The target is a bacterial HicB-like antitoxin of toxin-antitoxin system domain-containing protein.

Target sequence: MRYTIIIEHGPENFSAYAPDFPGCVAAANTERETLALMKEALEMHIEDMRERGEPIPQPSEIREVEVAA

Starting minibinder: MSEEERILEELLEEFEGILNELAAAIEDGSEESMKELYSELFDVYTDLSQFLVRQAFKSPEYRDYYYRIAKEVRKAKMKIKEAYRKAKKALQ

Structure prediction before any mutation:
């Protein structure tokens, strides 16, 4: 199953979070490491939710809208 | 002491306290206590992990410090999770 990850770019590092899983985060000095850590974080977070008897959300859909700026 | 250091100390103290209580509940075989404490651990771990990642992200000078703490916290969480799952299975 595939979930959306949001990457944030810092001055010298990266962070990631998942909209479908509030509080599930990762950060590292490279994007590659950040994504790897985020995958591990998501897997552990999902396992913990299952252990608590919580339903696992379906992946959100991504949509884009154009705005006047 | 900075506000960030105070928050970290409070979160770590809470995390360690829950870990110790959960370890004791696992040893006692108290299923109700184990489930309650595991749920509390999930909430505190989520808050602590998020705090550490955010501090590492915004504090370039101290990022390795926060990364090391986050790594140790994750290792402790994984260790107690394994013990919890074994104990829960043994109670079935």
């Amino acid at each position: 199953m595939r979930y959306t990850i949001i990457i944030e770019h810092g001055p010298e590092n990266f962070s990631a979070y998942a909209p479908d899983f509030p509080g599930c985060v990762a950060a590292a000095n490279t994007e590659r490491e950040t994504l790897a850590l985020m995958k591990e974080a998501l897997e552990m977070h999902i396992e913990d939710m299952r252990e608590r008897g919580e339903p696992i959300p379906q992946p959100s859909e991504i949509r884009e809208v154009e705005v006047a700026a | 002491m900075s506000e960030e250091e105070r928050i970290l100390e409070e979160l770590l103290e809470e995390f360690e306290g829950i870990l110790n209580e959960l370890a004791a509940a696992i040893e006692d075989g108290s299923e109700e206590s184990m489930k309650e404490l595991y749920s509390e651990l999930f909430d505190v771990y989520t808050d602590l992990s998020q705090f550490l990642v955010r501090q590492a992200f915004k504090s370039p000078e101290y990022r390795d410090y926060y990364y090391r703490i986050a790594k140790e916290v994750r290792k402790a969480k994984m260790k107690i999770k394994e013990a919890y799952r074994k104990a829960k299975k043994a109670l079935q």

Every structure and binding outcome here is a computed prediction, not a measurement.

Q: Relative to the starting design, is the Y67I variant predicted to bind more tightly or more loosely?

A: More tightly, and it becomes the best design so far. In the binder's third helix, Y67 hydrogen-bonds to target N13 and lies against A27 and A28, whereas isoleucine keeps only A28. The smaller side chain may let its neighbors settle differently: binder R63 now reaches target N13, and K71 pairs with target E33.

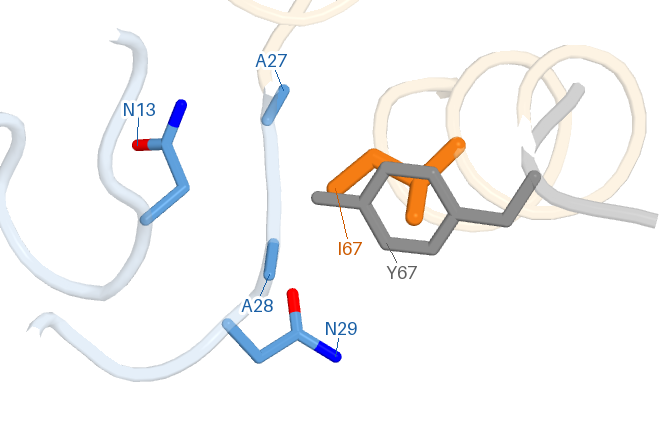
Y67I beside target N13, A27 and A28, with the old side chain gray, the new one orange and target residues blue. These views use one predicted model apiece and draw its polar contacts as dashes; the text goes by what most predictions agree on, which may be fewer bonds.

Q: Does S39Y/T46H/V53W/R63K reduce predicted affinity?

A: Yes, sharply. Binder position 39 loses its hydrogen bonds to target R52. Although W53 reaches target L37 and H46 bonds to the target's P22 backbone, binder F42 loses target M49. Three bulkier side chains on the second helix may disturb its fit.

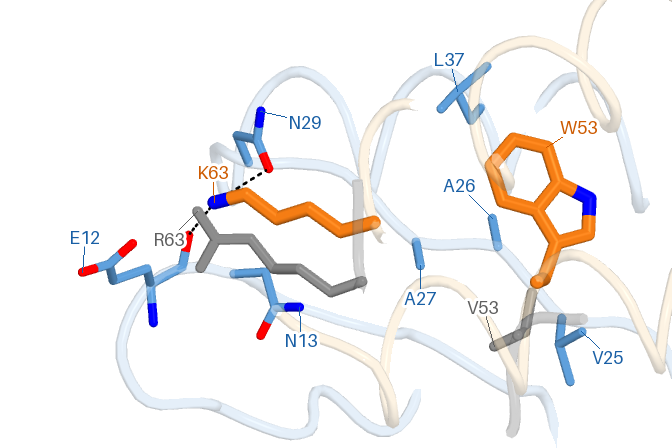
V53W and R63K near target E12, V25, N29 and L37.

Q: Does D43K/Y45R/Q50R/F57L weaken the modelled interaction?

A: Yes, severely, and no reliable bound arrangement emerges. Binder D43 normally forms a salt bridge with target R52, so lysine there could turn attraction into repulsion, though any of the four replacements may contribute.

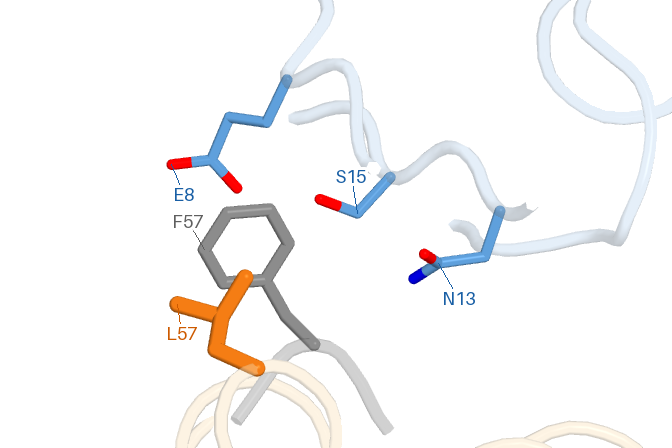
F57L, laid onto the earlier design's pose, near target E8, N13 and S15.

Q: Is D43I/S49V/A56L/D64E expected to bind more tightly or more loosely than the best design so far?

A: Far more loosely, with its position on the target left uncertain. Binder S49, A56 and D64 only graze the target, so the clearest loss is again the charge that pairs with target R52.

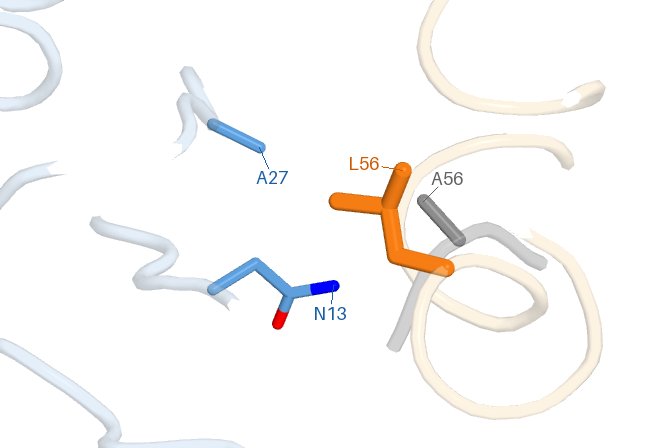
A56L near target N13 and A27.

Q: Does K81H lower the computed affinity?

A: Yes. From the binder's third helix, K81 forms salt bridges with target E47 and D48. Histidine makes hydrogen bonds to both, but being mostly uncharged, it probably attracts this acidic patch less strongly.

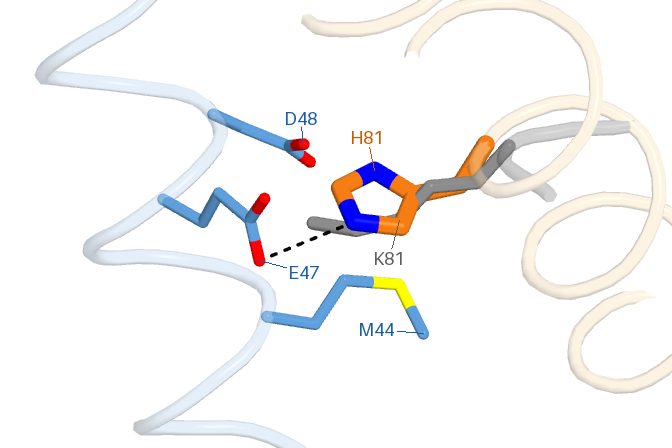
K81H beside target M44, E47 and D48.

Q: Is D64N/K71Q/K81H predicted to weaken the interaction?

A: No, it tightens greatly, and all three replacements carry forward. Binder N64 hydrogen-bonds to target E12 and N13, Q71 gives up the salt bridge to target E33, and H81 retains only target M44. Since K81H alone is unfavorable, the gain probably involves the other two. Removing a negative charge near target E12 is one plausible reason.

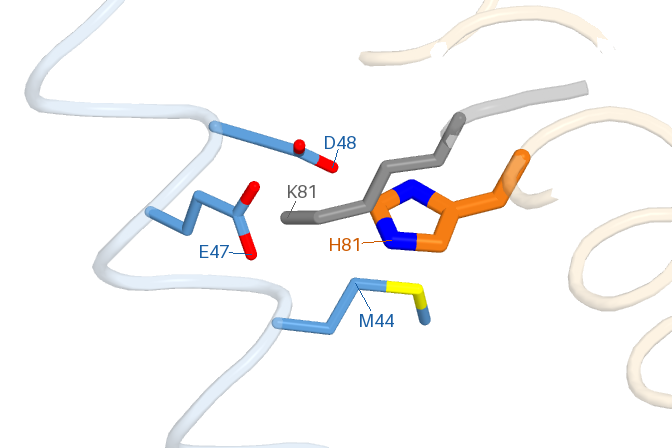
K81H with target M44, E47 and D48.

Q: Does Y38W/F57Y/K77Q make a tighter or a looser binder in the model?

A: Much looser. Binder Y38 and K77 hold target D48 through a hydrogen bond and a salt bridge, and both links disappear. Position 57 still rests on target E8, so neglect of D48 is the likelier cause.

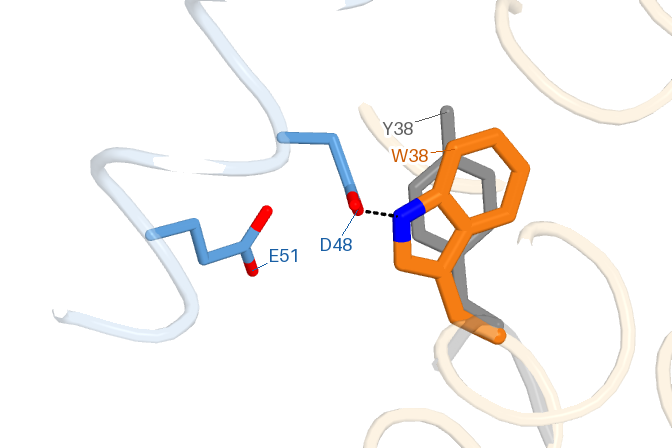
Y38W near target D48 and E51.

Q: Is F57L/I67F/Q71L expected to reduce affinity?

A: Yes, greatly, and the binder cannot be placed with confidence. The original binder residues touch target E8, N13 and A27, but without a dependable complex, the contacts cannot explain the loss.

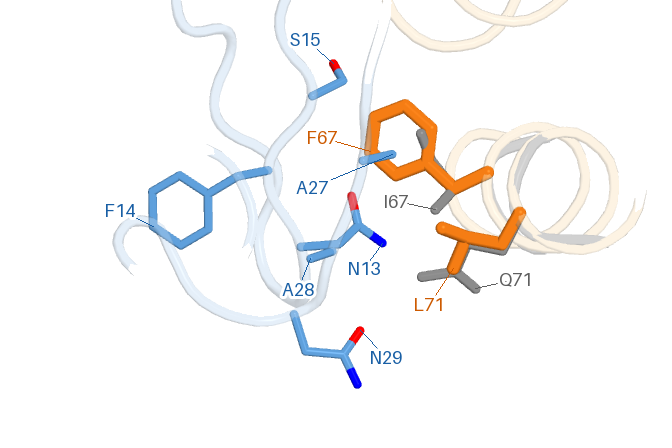
I67F and Q71L, laid onto the earlier design's pose, near target N13, A27 and A28.

Q: Does D43Y/V53N/F57K/K88Y weaken predicted binding?

A: Yes, considerably. Binder K57 gains a salt bridge to target E8, but those from positions 43 and 88 to target R52 and E51 vanish, and binder Y84 also releases E51. These losses at the end of the target's helix seem to outweigh the gain.

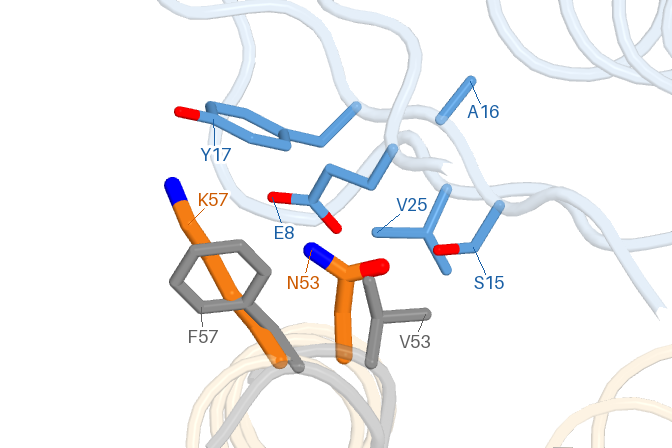
V53N and F57K near target E8, Y17 and V25.

Q: Against the best design so far, is S49N/F57R/R63Y/R74L predicted to be tighter or looser?

A: Tighter, and it becomes the new best. Binder N49 hydrogen-bonds to the target's G23 backbone, while R57 pairs with target E8 and bonds to Y17. Binder Y63 covers target G10 and P11, keeping a hydrogen bond to S15. L74 trades a salt bridge with target E40 for nonpolar contact with A26 and A41. Each looks chemically suitable, but their contributions cannot be separated.

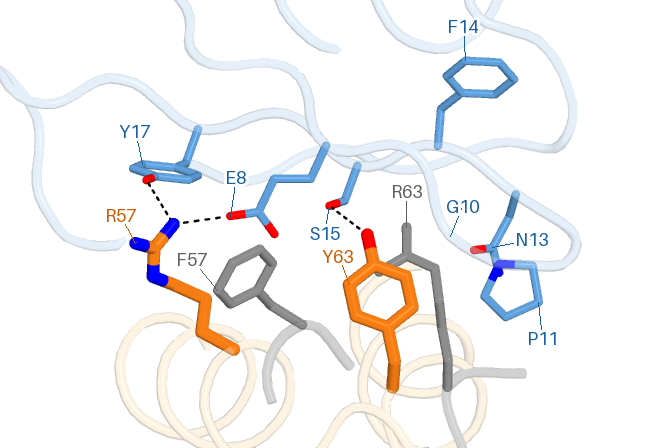
R63Y and F57R near target E8, G10, P11, S15 and Y17.

Q: Does Y38L/R68N/K77Q/H81R reduce the modelled affinity?

A: Yes, by a wide margin. Binder R81 forms salt bridges with target E47, D48 and E51, yet positions 38 and 77 again lose their polar links to D48, and position 68 loses its pairing with target E12. Extra charge at 81 apparently cannot compensate.

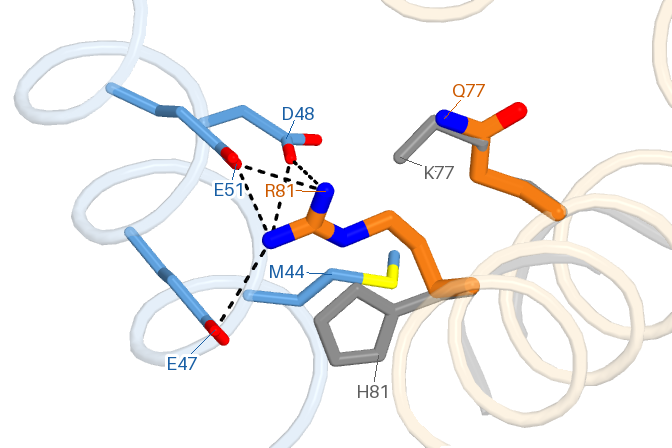
H81R and K77Q near target M44, E47, D48 and E51.

Q: Does D43A/Y45N/T46I/L74Q weaken the computed interaction?

A: Yes, markedly. Binder A43 cannot pair with target R52, N45 falls out of contact, and Q74 brings a polar group to a nonpolar patch while losing target A41. Any of these could outweigh the contact that binder I46 adds with target H45.

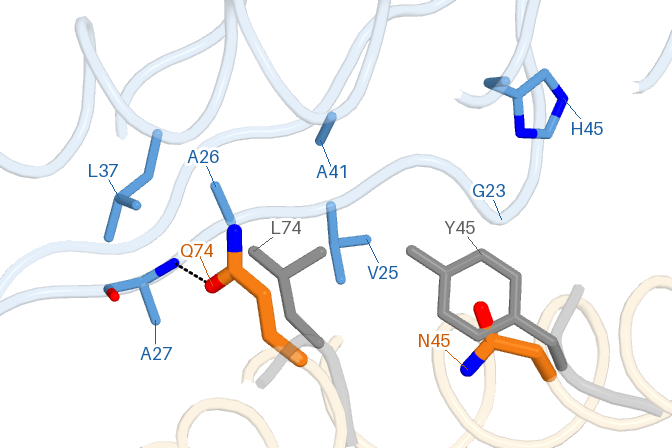
L74Q and Y45N near target G23, A26, A41 and H45.

Q: Is the Y38K variant predicted to be a tighter or a looser binder?

A: Neither; it roughly matches the best design so far and is not kept. In the binder's second helix, lysine replaces tyrosine's hydrogen bond to target D48 with a salt bridge. A polar partner for D48 may matter more here than a ring.

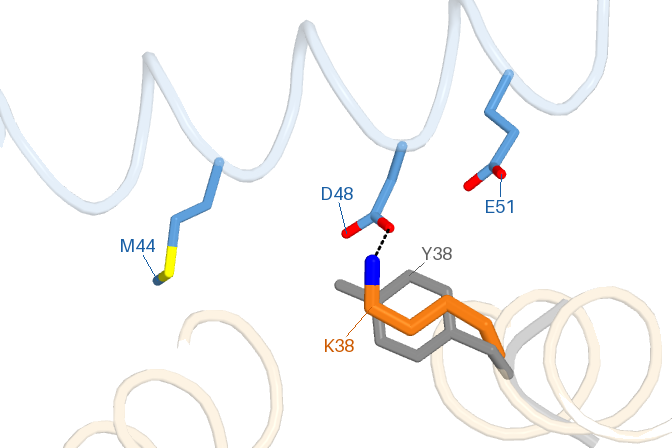
Y38K near target M44, D48 and E51.

Q: Does T46V/A56L/I67F/R85K lower predicted affinity?

A: No, it raises it, and all four are kept. Binder F67 spreads over target N13, A27 and A28, a shallow surface that could suit a flat ring. K85 pairs with target E47, while V46 and L56 make only glancing contact. A56L and I67F both appear in earlier losing variants, so their effect may depend on the accompanying residues.

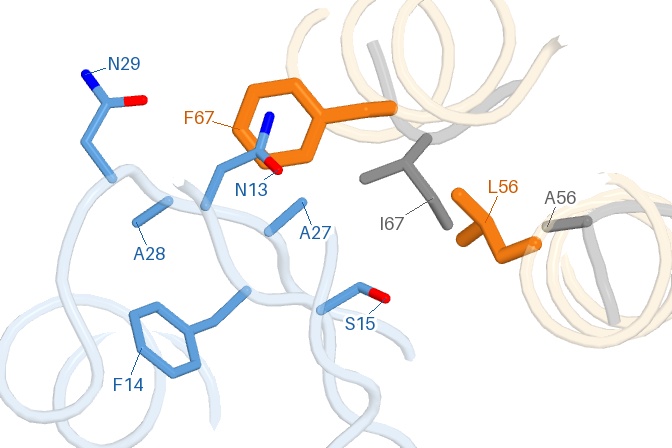
I67F and A56L near target N13, S15, A27 and A28.

Q: Is K85R expected to weaken the interaction?

A: No, it is essentially unaffected, and lysine stays. Either side chain reaches from the binder's third helix to form a salt bridge with target E47. This suggests that the preceding gain comes from positions 46, 56 or 67.

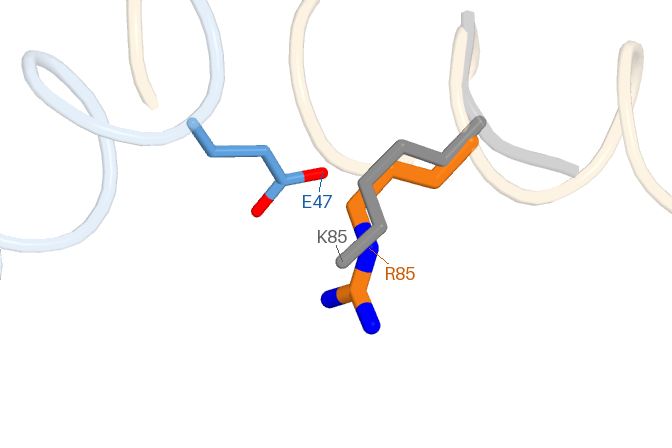
K85R beside target E47.

Q: Is K35E/Y45H/K77R/K85R tighter or looser in the prediction?

A: Looser. Binder R77 preserves the link to target D48, and R85 pairs with target E47, D48 and E51. However, binder Y84 loses target E51, and H81 loses its hydrogen bond to target E47. Since K85R alone is neutral, the other replacements are probably involved.

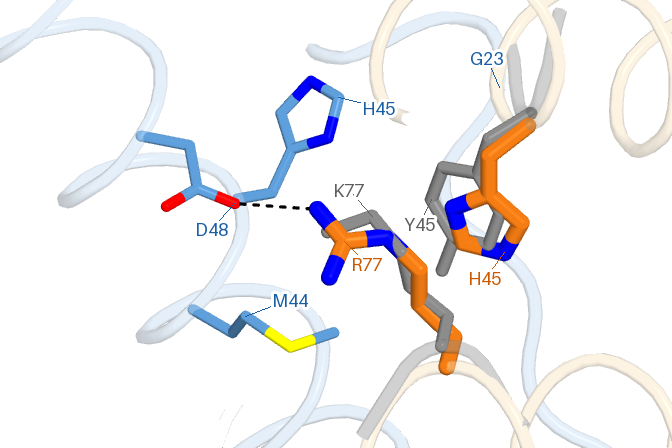
K77R and Y45H near target G23, M44, H45 and D48.

Q: Does K35E/V46M/N49D/N64G reduce the computed affinity?

A: Yes, substantially. Binder G64 gives up target P11 and N13, and glycine may also destabilize the helix. D49 shifts its hydrogen bond from the target's G23 backbone to V25, and both it and binder E35 add negative charge against an acidic target.

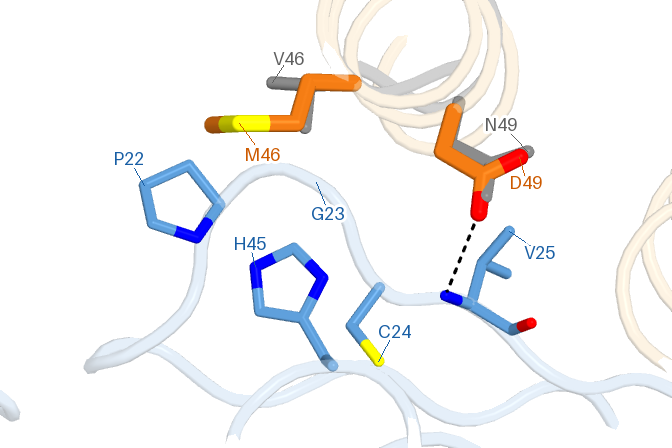
N49D and V46M near target G23, V25 and H45.

Q: Does Y63L/L74M/K88R weaken the modelled interaction?

A: Yes, drastically, leaving no trustworthy complex. Binder Y63 lies along target H9, G10, P11 and N13 and hydrogen-bonds to S15. Leucine lacks both ring and hydroxyl, making it a likelier cause than the two conservative replacements.

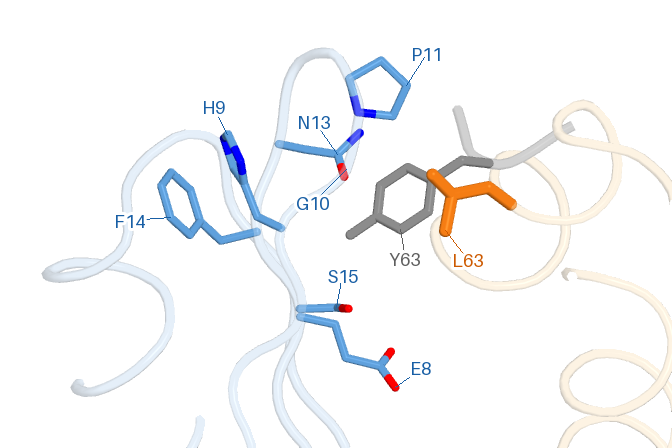
Y63L near target H9, G10, P11, N13 and S15.

Q: Is F42K/V46A/L74N/K88P predicted to bind more tightly or more loosely?

A: Far more loosely, with no dependable binding position. Binder F42 normally nestles among target H45, D48, M49 and R52, and L74 covers target A26 and A41. Making both polar probably spoils that packing, while proline at 88 removes the charge facing target E51 and may break the helix.

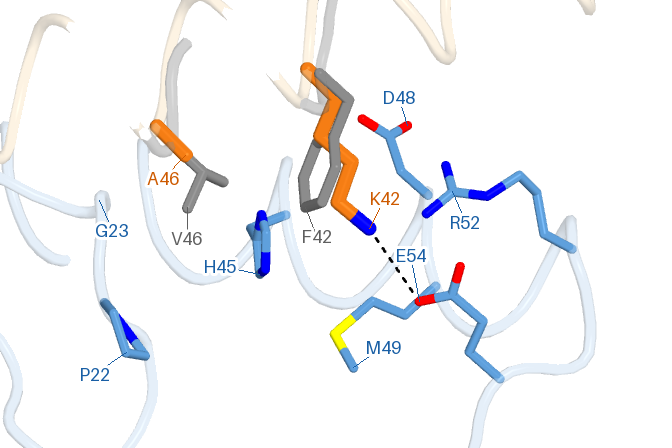
F42K and V46A near target G23, H45, M49 and R52.

The best design overall is the T46V/A56L/I67F/R85K variant, which is predicted to bind far better than the start. It differs from the starting binder by T46V/S49N/A56L/F57R/R63Y/D64N/Y67F/K71Q/R74L/K81H/R85K.

Final sequence: MSEEERILEELLEEFEGILNELAAAIEDGSEESMKELYSELFDVYVDLNQFLVRQLRKSPEYYNYYFRIAQEVLKAKMKIHEAYKKAKKALQ

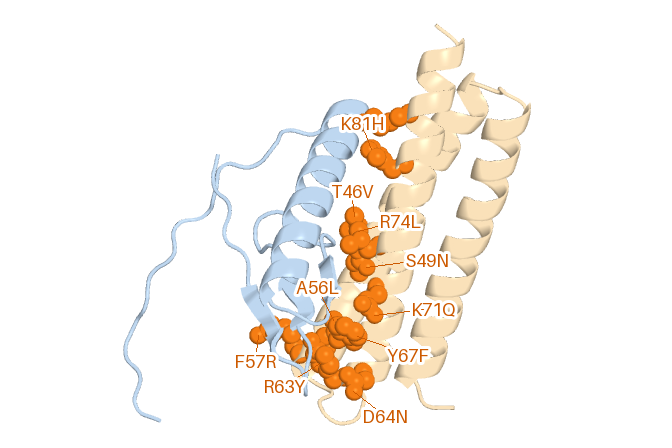
The final complex, with the target pale blue, the binder pale orange and side chains that differ from the start as orange spheres.

Along the target's helix, the predictions favor complementary charges around a nonpolar contact. Binder F42 sits against target H45 and M49, while D43 pairs with target R52. Target D48 takes a positive residue at binder 77 and tyrosine or lysine at 38. Target E47 accepts lysine or arginine at binder 85, and target E51 meets binder Y84 and K88.

Over the target's strands and loops, the predictions favor binder Y63 and N64 around target P11 and N13, R57 opposite target E8, and N49 at the target's G23 backbone. Nonpolar side chains suit the alanine patch, with binder F67 on target A27 and A28, and L74 on target A26 and A41.

The predictions disfavor removing binder D43, stripping target D48 of its partners at 38 and 77, making 42 or 74 polar, crowding the second helix, and placing glycine or proline in the third. Most of these lessons come from combined replacements, so they are inferences, and additional salt bridges alone do not guarantee better predicted binding.